A phenylalanine flanked by leucines sits amid a largely helical site on our target, a bacterial transcription regulator with a PadR N-terminal domain. The binder is a 123-residue nanobody. Every structure and binding effect here is a model prediction, and none is an experimental finding.

Target sequence: MKIENTKAQMRKGVLEYCILSILKDGEAYTSDILKTLKDAKMLVVEGTIYPLLTRLKNAGLLSYRWEESSSGPPRKYYELTETGRLFLKELNSTWSDLQKAVNIVTTTTPKK

Starting binder: QVQLVESGGGLVQPGGSLRLSCAASGFTVSDYLMTWVRQAPGKGPEWIATISTKGELAYDDSTKGRFTISRDNAKNTLYLQMTSLKPEDTALYYCAKFGLFISEYDENDPIYRGPGTQVTVSS

That phenylalanine is the target's Phe87. Numbering runs sequentially along each chain, without an antibody scheme. Each variant makes its swaps in the incumbent, the best binder so far, and is compared with it.

Problem: Does A58Y, in CDR2, weaken the predicted interaction?

Solution: Yes, severely, and the swap is dropped. The binder's Ala58 rests against the target's Glu82 and Leu86, whereas the tyrosine variant cannot be placed reliably. A ring may simply not fit where a methyl group does.

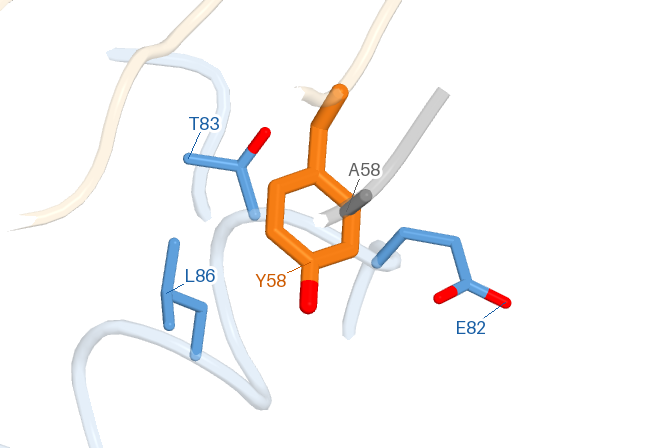
A58Y beside the target's Glu82, Thr83 and Leu86, with the old side chain gray, the new one orange and target residues blue. Here and below, any dashes link polar atoms that lie close in one sampled model; only those that persist from model to model count as bonds in the text.

Problem: What does L100R, in CDR3, do to the interaction?

Solution: It tightens the modelled interaction and gives a new incumbent. Leucine only grazes the target's Phe87, Leu91 and Thr94, and arginine finds no lasting partner. The binder's Ile102 and Ser103 also lose touch with the target's Ala59 and Lys12, respectively, so the contacts do not explain the gain.

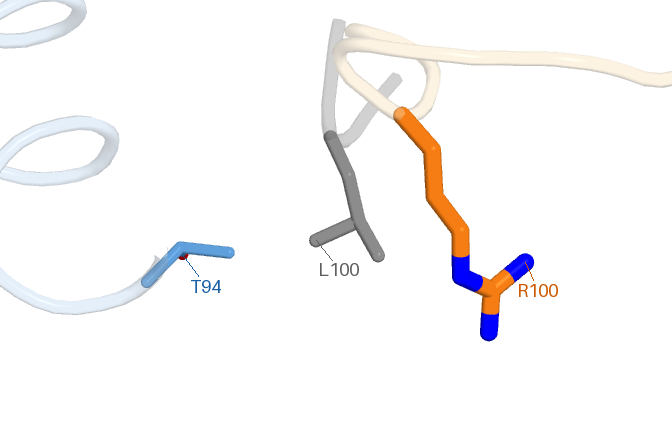
L100R near the target's Thr94.

Problem: Assume A58H is introduced with P110Y in CDR3. Is binding predicted to drop?

Solution: Yes, sharply, and neither swap stays. His58 keeps the target's Glu82 but loses Leu86. Tyr110 retains proline's contacts with the target's Arg55 and Ala59 and adds a hydrogen bond to the Arg55 backbone. A58Y makes bulk at binder position 58 a suspect, but either swap could be responsible.

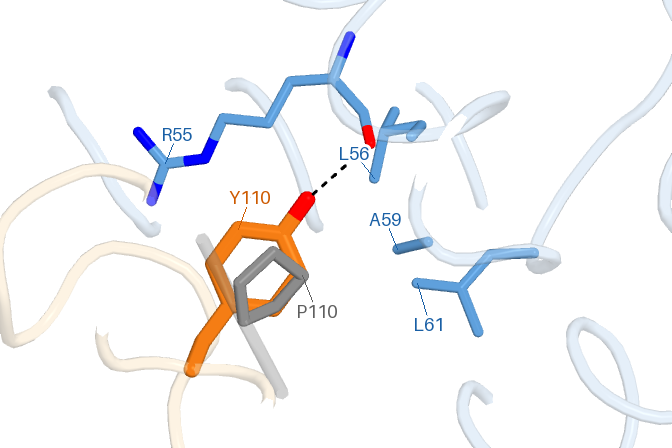
P110Y with the target's Arg55, Leu56, Ala59 and Leu61.

Problem: Does the CDR3 variant D109S outperform the incumbent?

Solution: No, they are predicted to bind alike, so aspartate stays. It has no stable target contact to lose, and serine merely brushes the target's Arg55.

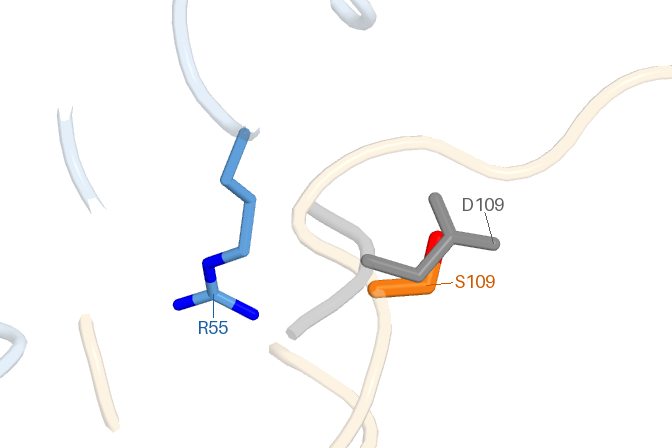
D109S beside the target's Arg55.

Problem: Do F101V and N108D, both in CDR3, weaken the interaction?

Solution: Yes, the computed interaction weakens, and both are discarded. The binder's Phe101 lies against the target's Gly13, Val14, Tyr17 and Leu91, contacts the shorter valine loses. The backbone hydrogen bond from binder position 108 to the target's Arg55 also disappears. Either loss could matter.

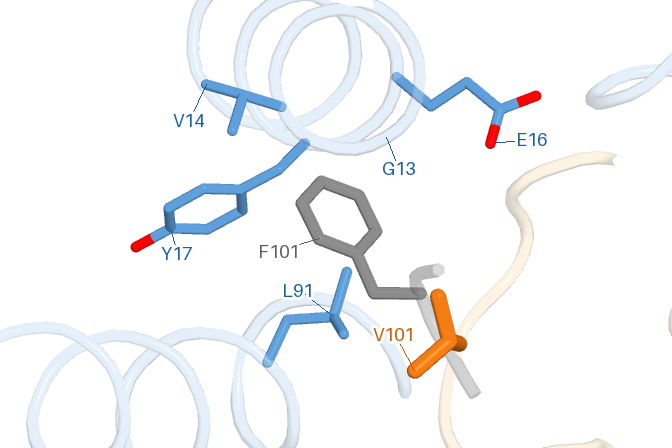
F101V with the target's Gly13, Val14, Tyr17 and Leu91.

Problem: What does F101L do to the interaction?

Solution: Nothing notable; the predicted interaction holds, and Phe101 stays. Leucine keeps the target's Leu91 and trades the ring's other partners for Glu16 and Phe87, apparently an even exchange.

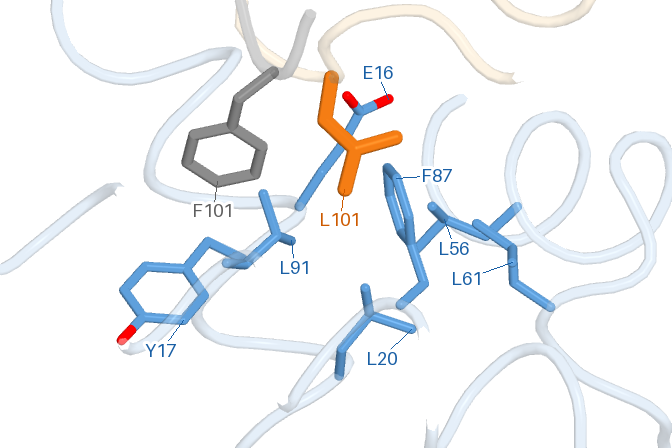
F101L among the target's Glu16, Tyr17, Phe87 and Leu91.

Problem: Suppose F101Y is introduced instead. Is binding predicted to drop?

Solution: No, it is predicted to stay level, leaving the incumbent in place. Tyrosine retains only the target's Gly13, while the binder's Ile111 gains the target's Ala59. Phenylalanine's particular contacts therefore seem replaceable.

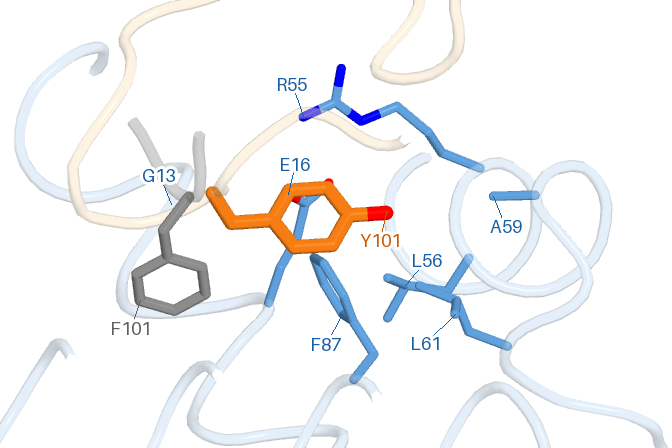
F101Y with the target's Gly13, Glu16 and Phe87.

Problem: Does the CDR3 variant with E104L and P110G outperform the incumbent?

Solution: No, modelled binding is similar, and neither swap is kept. Leu104 reaches the target's Gly13, where glutamate has no regular partner, while Gly110 gives up the target's Arg55 and Ala59. Gains and losses may cancel.

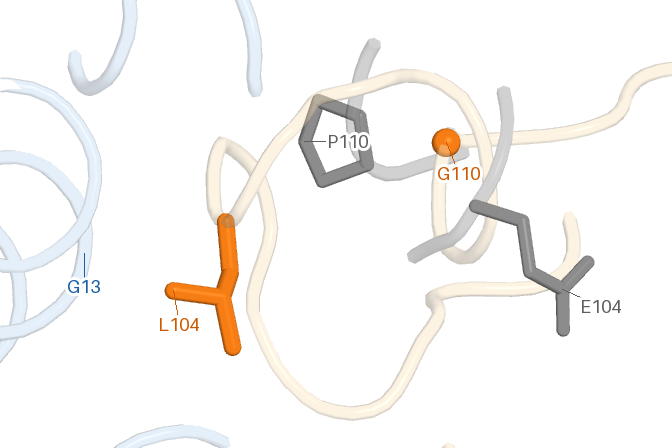
E104L and P110G with the target's Gly13, the old binder overlaid on the new pose.

Problem: Does P110L weaken the interaction?

Solution: No, the predicted interaction tightens, and Leu110 joins Arg100 in the incumbent. Leucine keeps the target's Arg55 and Ala59 and extends to Phe87, plausibly burying more nonpolar surface. Its binder neighbours may help: Asp109 forms a salt bridge with Arg55, and Ile111 settles against Ala59.

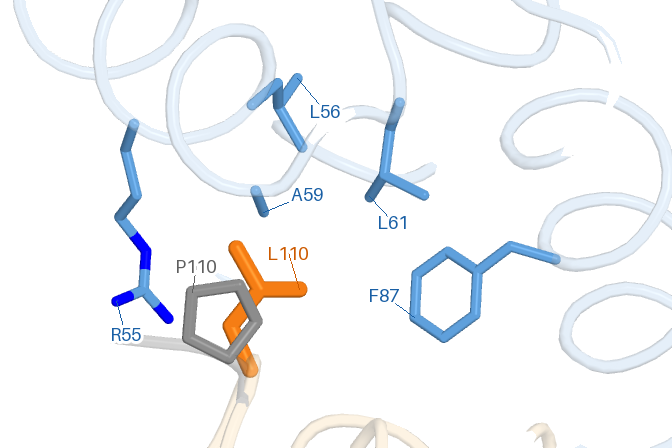
P110L with the target's Arg55, Ala59 and Phe87.

Problem: What does T53S, in CDR2, do to the interaction?

Solution: Little changes in the prediction, and the incumbent stands. Serine preserves the backbone and side-chain hydrogen bonds to the target's Glu90. Threonine's packing there is lost, but the binder's Leu33 now touches Glu90, and the methyl group seems dispensable.

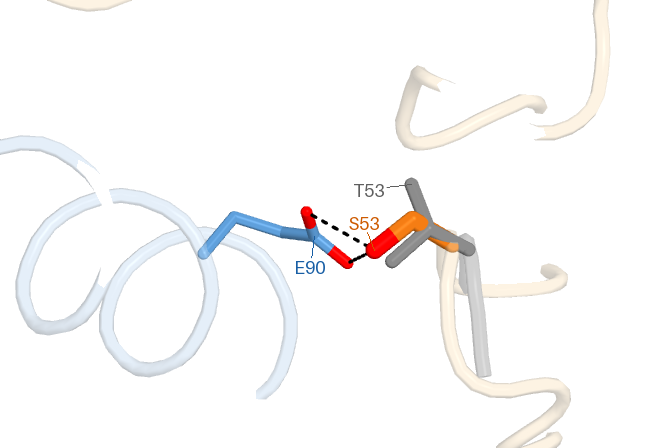
T53S beside the target's Glu90.

Problem: Assume R100L and I111V are made in CDR3. Is binding predicted to drop?

Solution: Yes, it is predicted to drop, so both are set aside. Leu100 only skims the target's Thr94, and the shorter Val111 loses Ala59. The binder's Asp109 also loses its salt bridge, and Leu110 its contact with the target's Phe87. Reversing an earlier gain may contribute, but the swaps are not separated here.

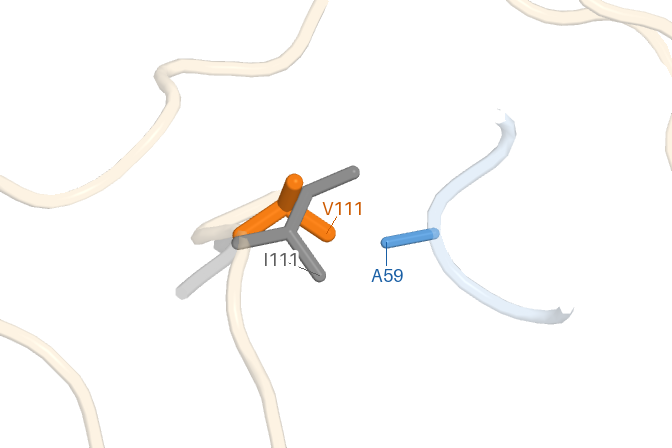
I111V beside the target's Ala59.

Problem: Does the CDR2 variant L57Y outperform the incumbent?

Solution: No, their computed binding is comparable, and leucine stays. Either side chain makes only glancing contact with the target's Leu86, suggesting a peripheral position.

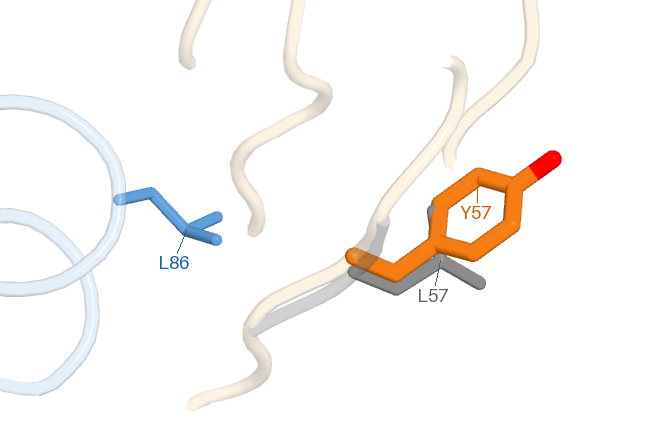
L57Y near the target's Leu86.

Problem: Do L33R, in CDR1, and L110N weaken the interaction?

Solution: Yes, predicted binding is far weaker, and both are rejected. No dependable pose emerges. In the incumbent, both leucines touch the target's Phe87, so charged or polar replacements probably suit this greasy patch poorly, though each swap's share is unknown.

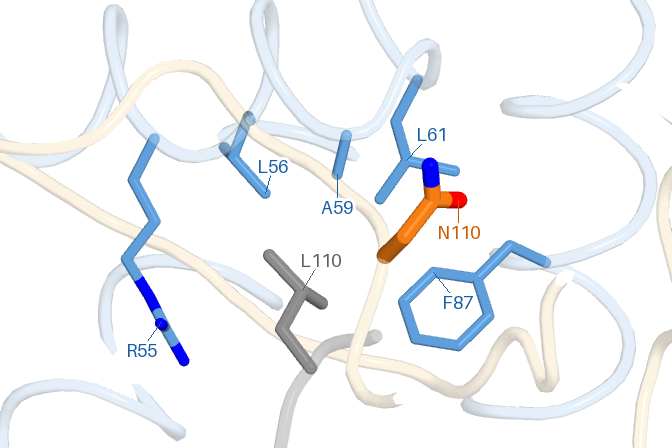
L110N overlaid on the earlier design's pose, with the target's Arg55, Ala59 and Phe87.

Problem: What does T53S together with F98Y, in CDR3, do to the interaction?

Solution: The pair tightens the modelled interaction, and both enter the incumbent. Ser53 keeps the hydrogen bonds to the target's Glu90. Tyr98 preserves the ring's packing against the target's Ala59, Leu61, Thr83 and Phe87 and adds a hydrogen bond to the Ala59 backbone. Since T53S alone makes little difference, the tyrosine hydroxyl probably drives the gain, even as the binder's Asp109 loses its salt bridge.

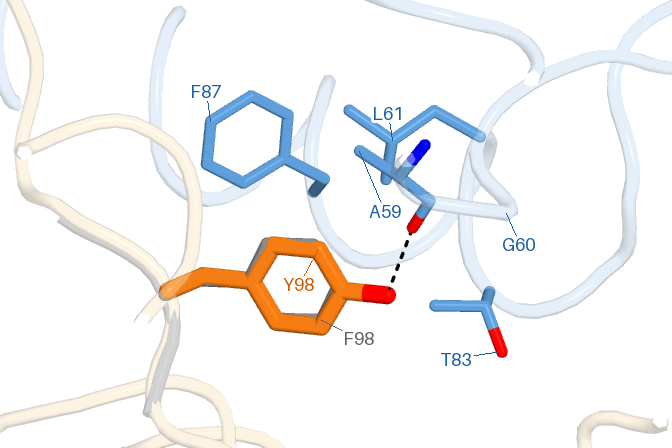
F98Y with the target's Ala59, Leu61, Thr83 and Phe87.

Problem: Suppose T50Q is introduced in CDR2. Is binding predicted to drop?

Solution: Yes, steeply, and threonine stays. The binder's Thr50 hydrogen-bonds to the target's Thr83 and nestles against it and Leu86. With glutamine, the binder adopts another pose, where this residue meets the target's Gly47 and Pro51. The longer side chain may not fit the original site.

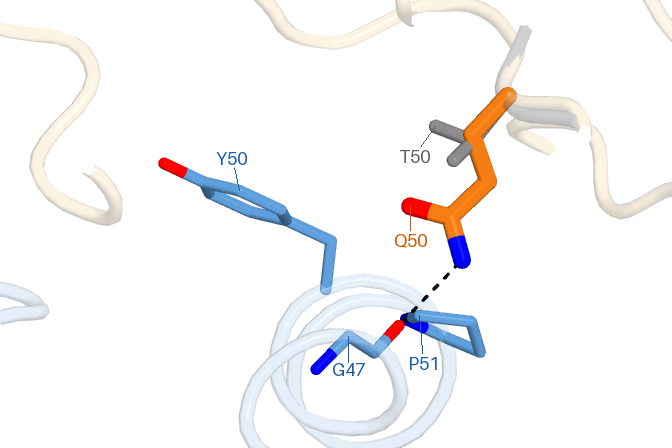
T50Q with the target's Gly47, Tyr50 and Pro51, the old binder overlaid on the new pose.

Problem: Does the T50H variant outperform the incumbent?

Solution: No, it is predicted to bind far worse and is dropped. Histidine still hydrogen-bonds to the target's Thr83 and touches Leu86. However, the binder's Glu56, Tyr105 and Leu110 lose the target's Leu86, Gln9 and Phe87, respectively. As with glutamine, size seems to be the difficulty.

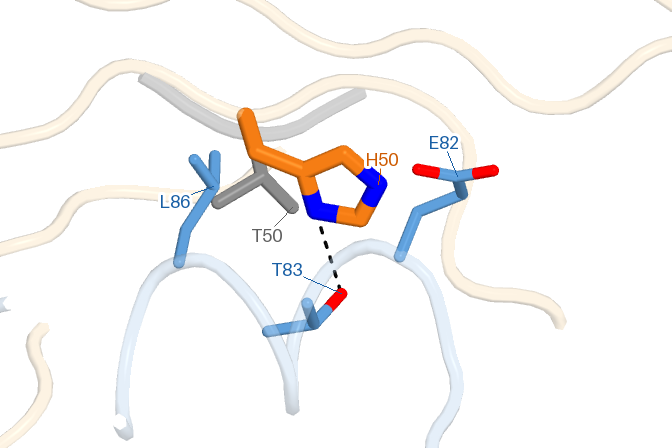
T50H with the target's Glu82, Thr83 and Leu86.

Problem: Does K54W, in CDR2, weaken the interaction?

Solution: No, the computed interaction is essentially unaffected, and lysine stays. It hardly reaches the target's Glu90 and Ser93, while tryptophan leans on Lys89 and Glu90. Covering such flexible, charged side chains may offer little reward.

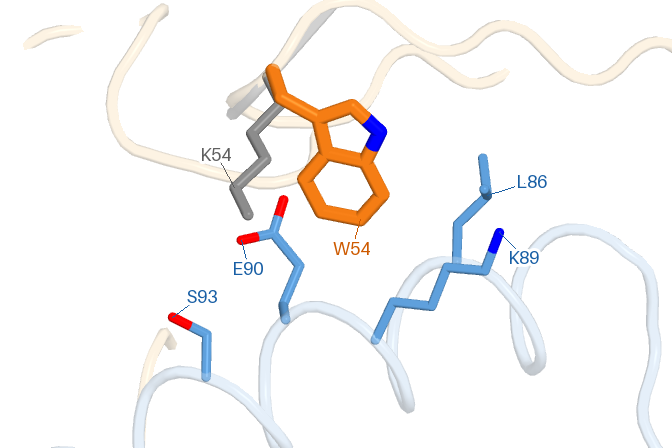
K54W with the target's Lys89, Glu90 and Ser93.

Problem: What does L33S do to the interaction?

Solution: It greatly loosens the predicted interaction and is discarded. Leucine covers the target's Leu86 and Phe87, whereas the serine variant has no trustworthy placement. A small polar side chain presumably cannot replace that hydrophobic contact.

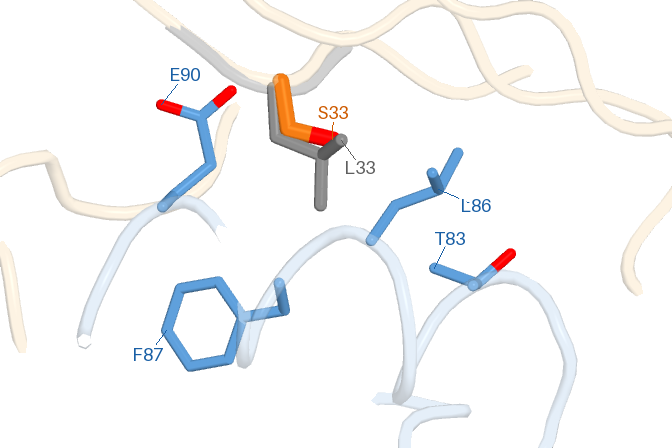
L33S overlaid on the earlier design's pose, with the target's Leu86 and Phe87.

The best design overall carries T53S, F98Y, L100R and P110L. Its interface is modelled with confidence, and it is predicted to bind far better than the starting nanobody.

Final binder: QVQLVESGGGLVQPGGSLRLSCAASGFTVSDYLMTWVRQAPGKGPEWIATISSKGELAYDDSTKGRFTISRDNAKNTLYLQMTSLKPEDTALYYCAKYGRFISEYDENDLIYRGPGTQVTVSS

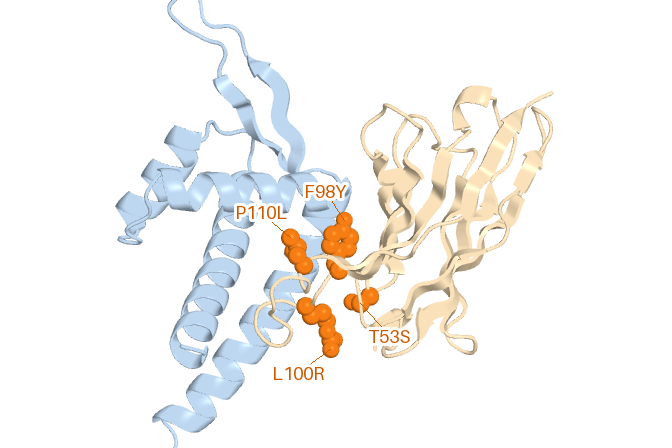
The final complex, with the target pale blue, the binder pale orange and side chains that differ from the start as orange spheres.

What, then, does this target want? The predictions favor hydrophobic cover around its Phe87, supplied by leucines at binder positions 33 and 110 and a tyrosine at 98 that also hydrogen-bonds to the target's Ala59 backbone. Facing the target's Glu82, Thr83 and Leu86, they favor the binder's compact Thr50 and Ala58. Serine or threonine at binder position 53 serves the target's Glu90.

Elsewhere on the binder, position 101 accepts phenylalanine, leucine or tyrosine, and arginine is preferred to leucine at 100 for reasons the contacts leave open. The swaps tried at 54, 57 and 109 matter little. The predictions argue chiefly against bulk at 50 or 58 and against replacing Leu33 with a polar side chain.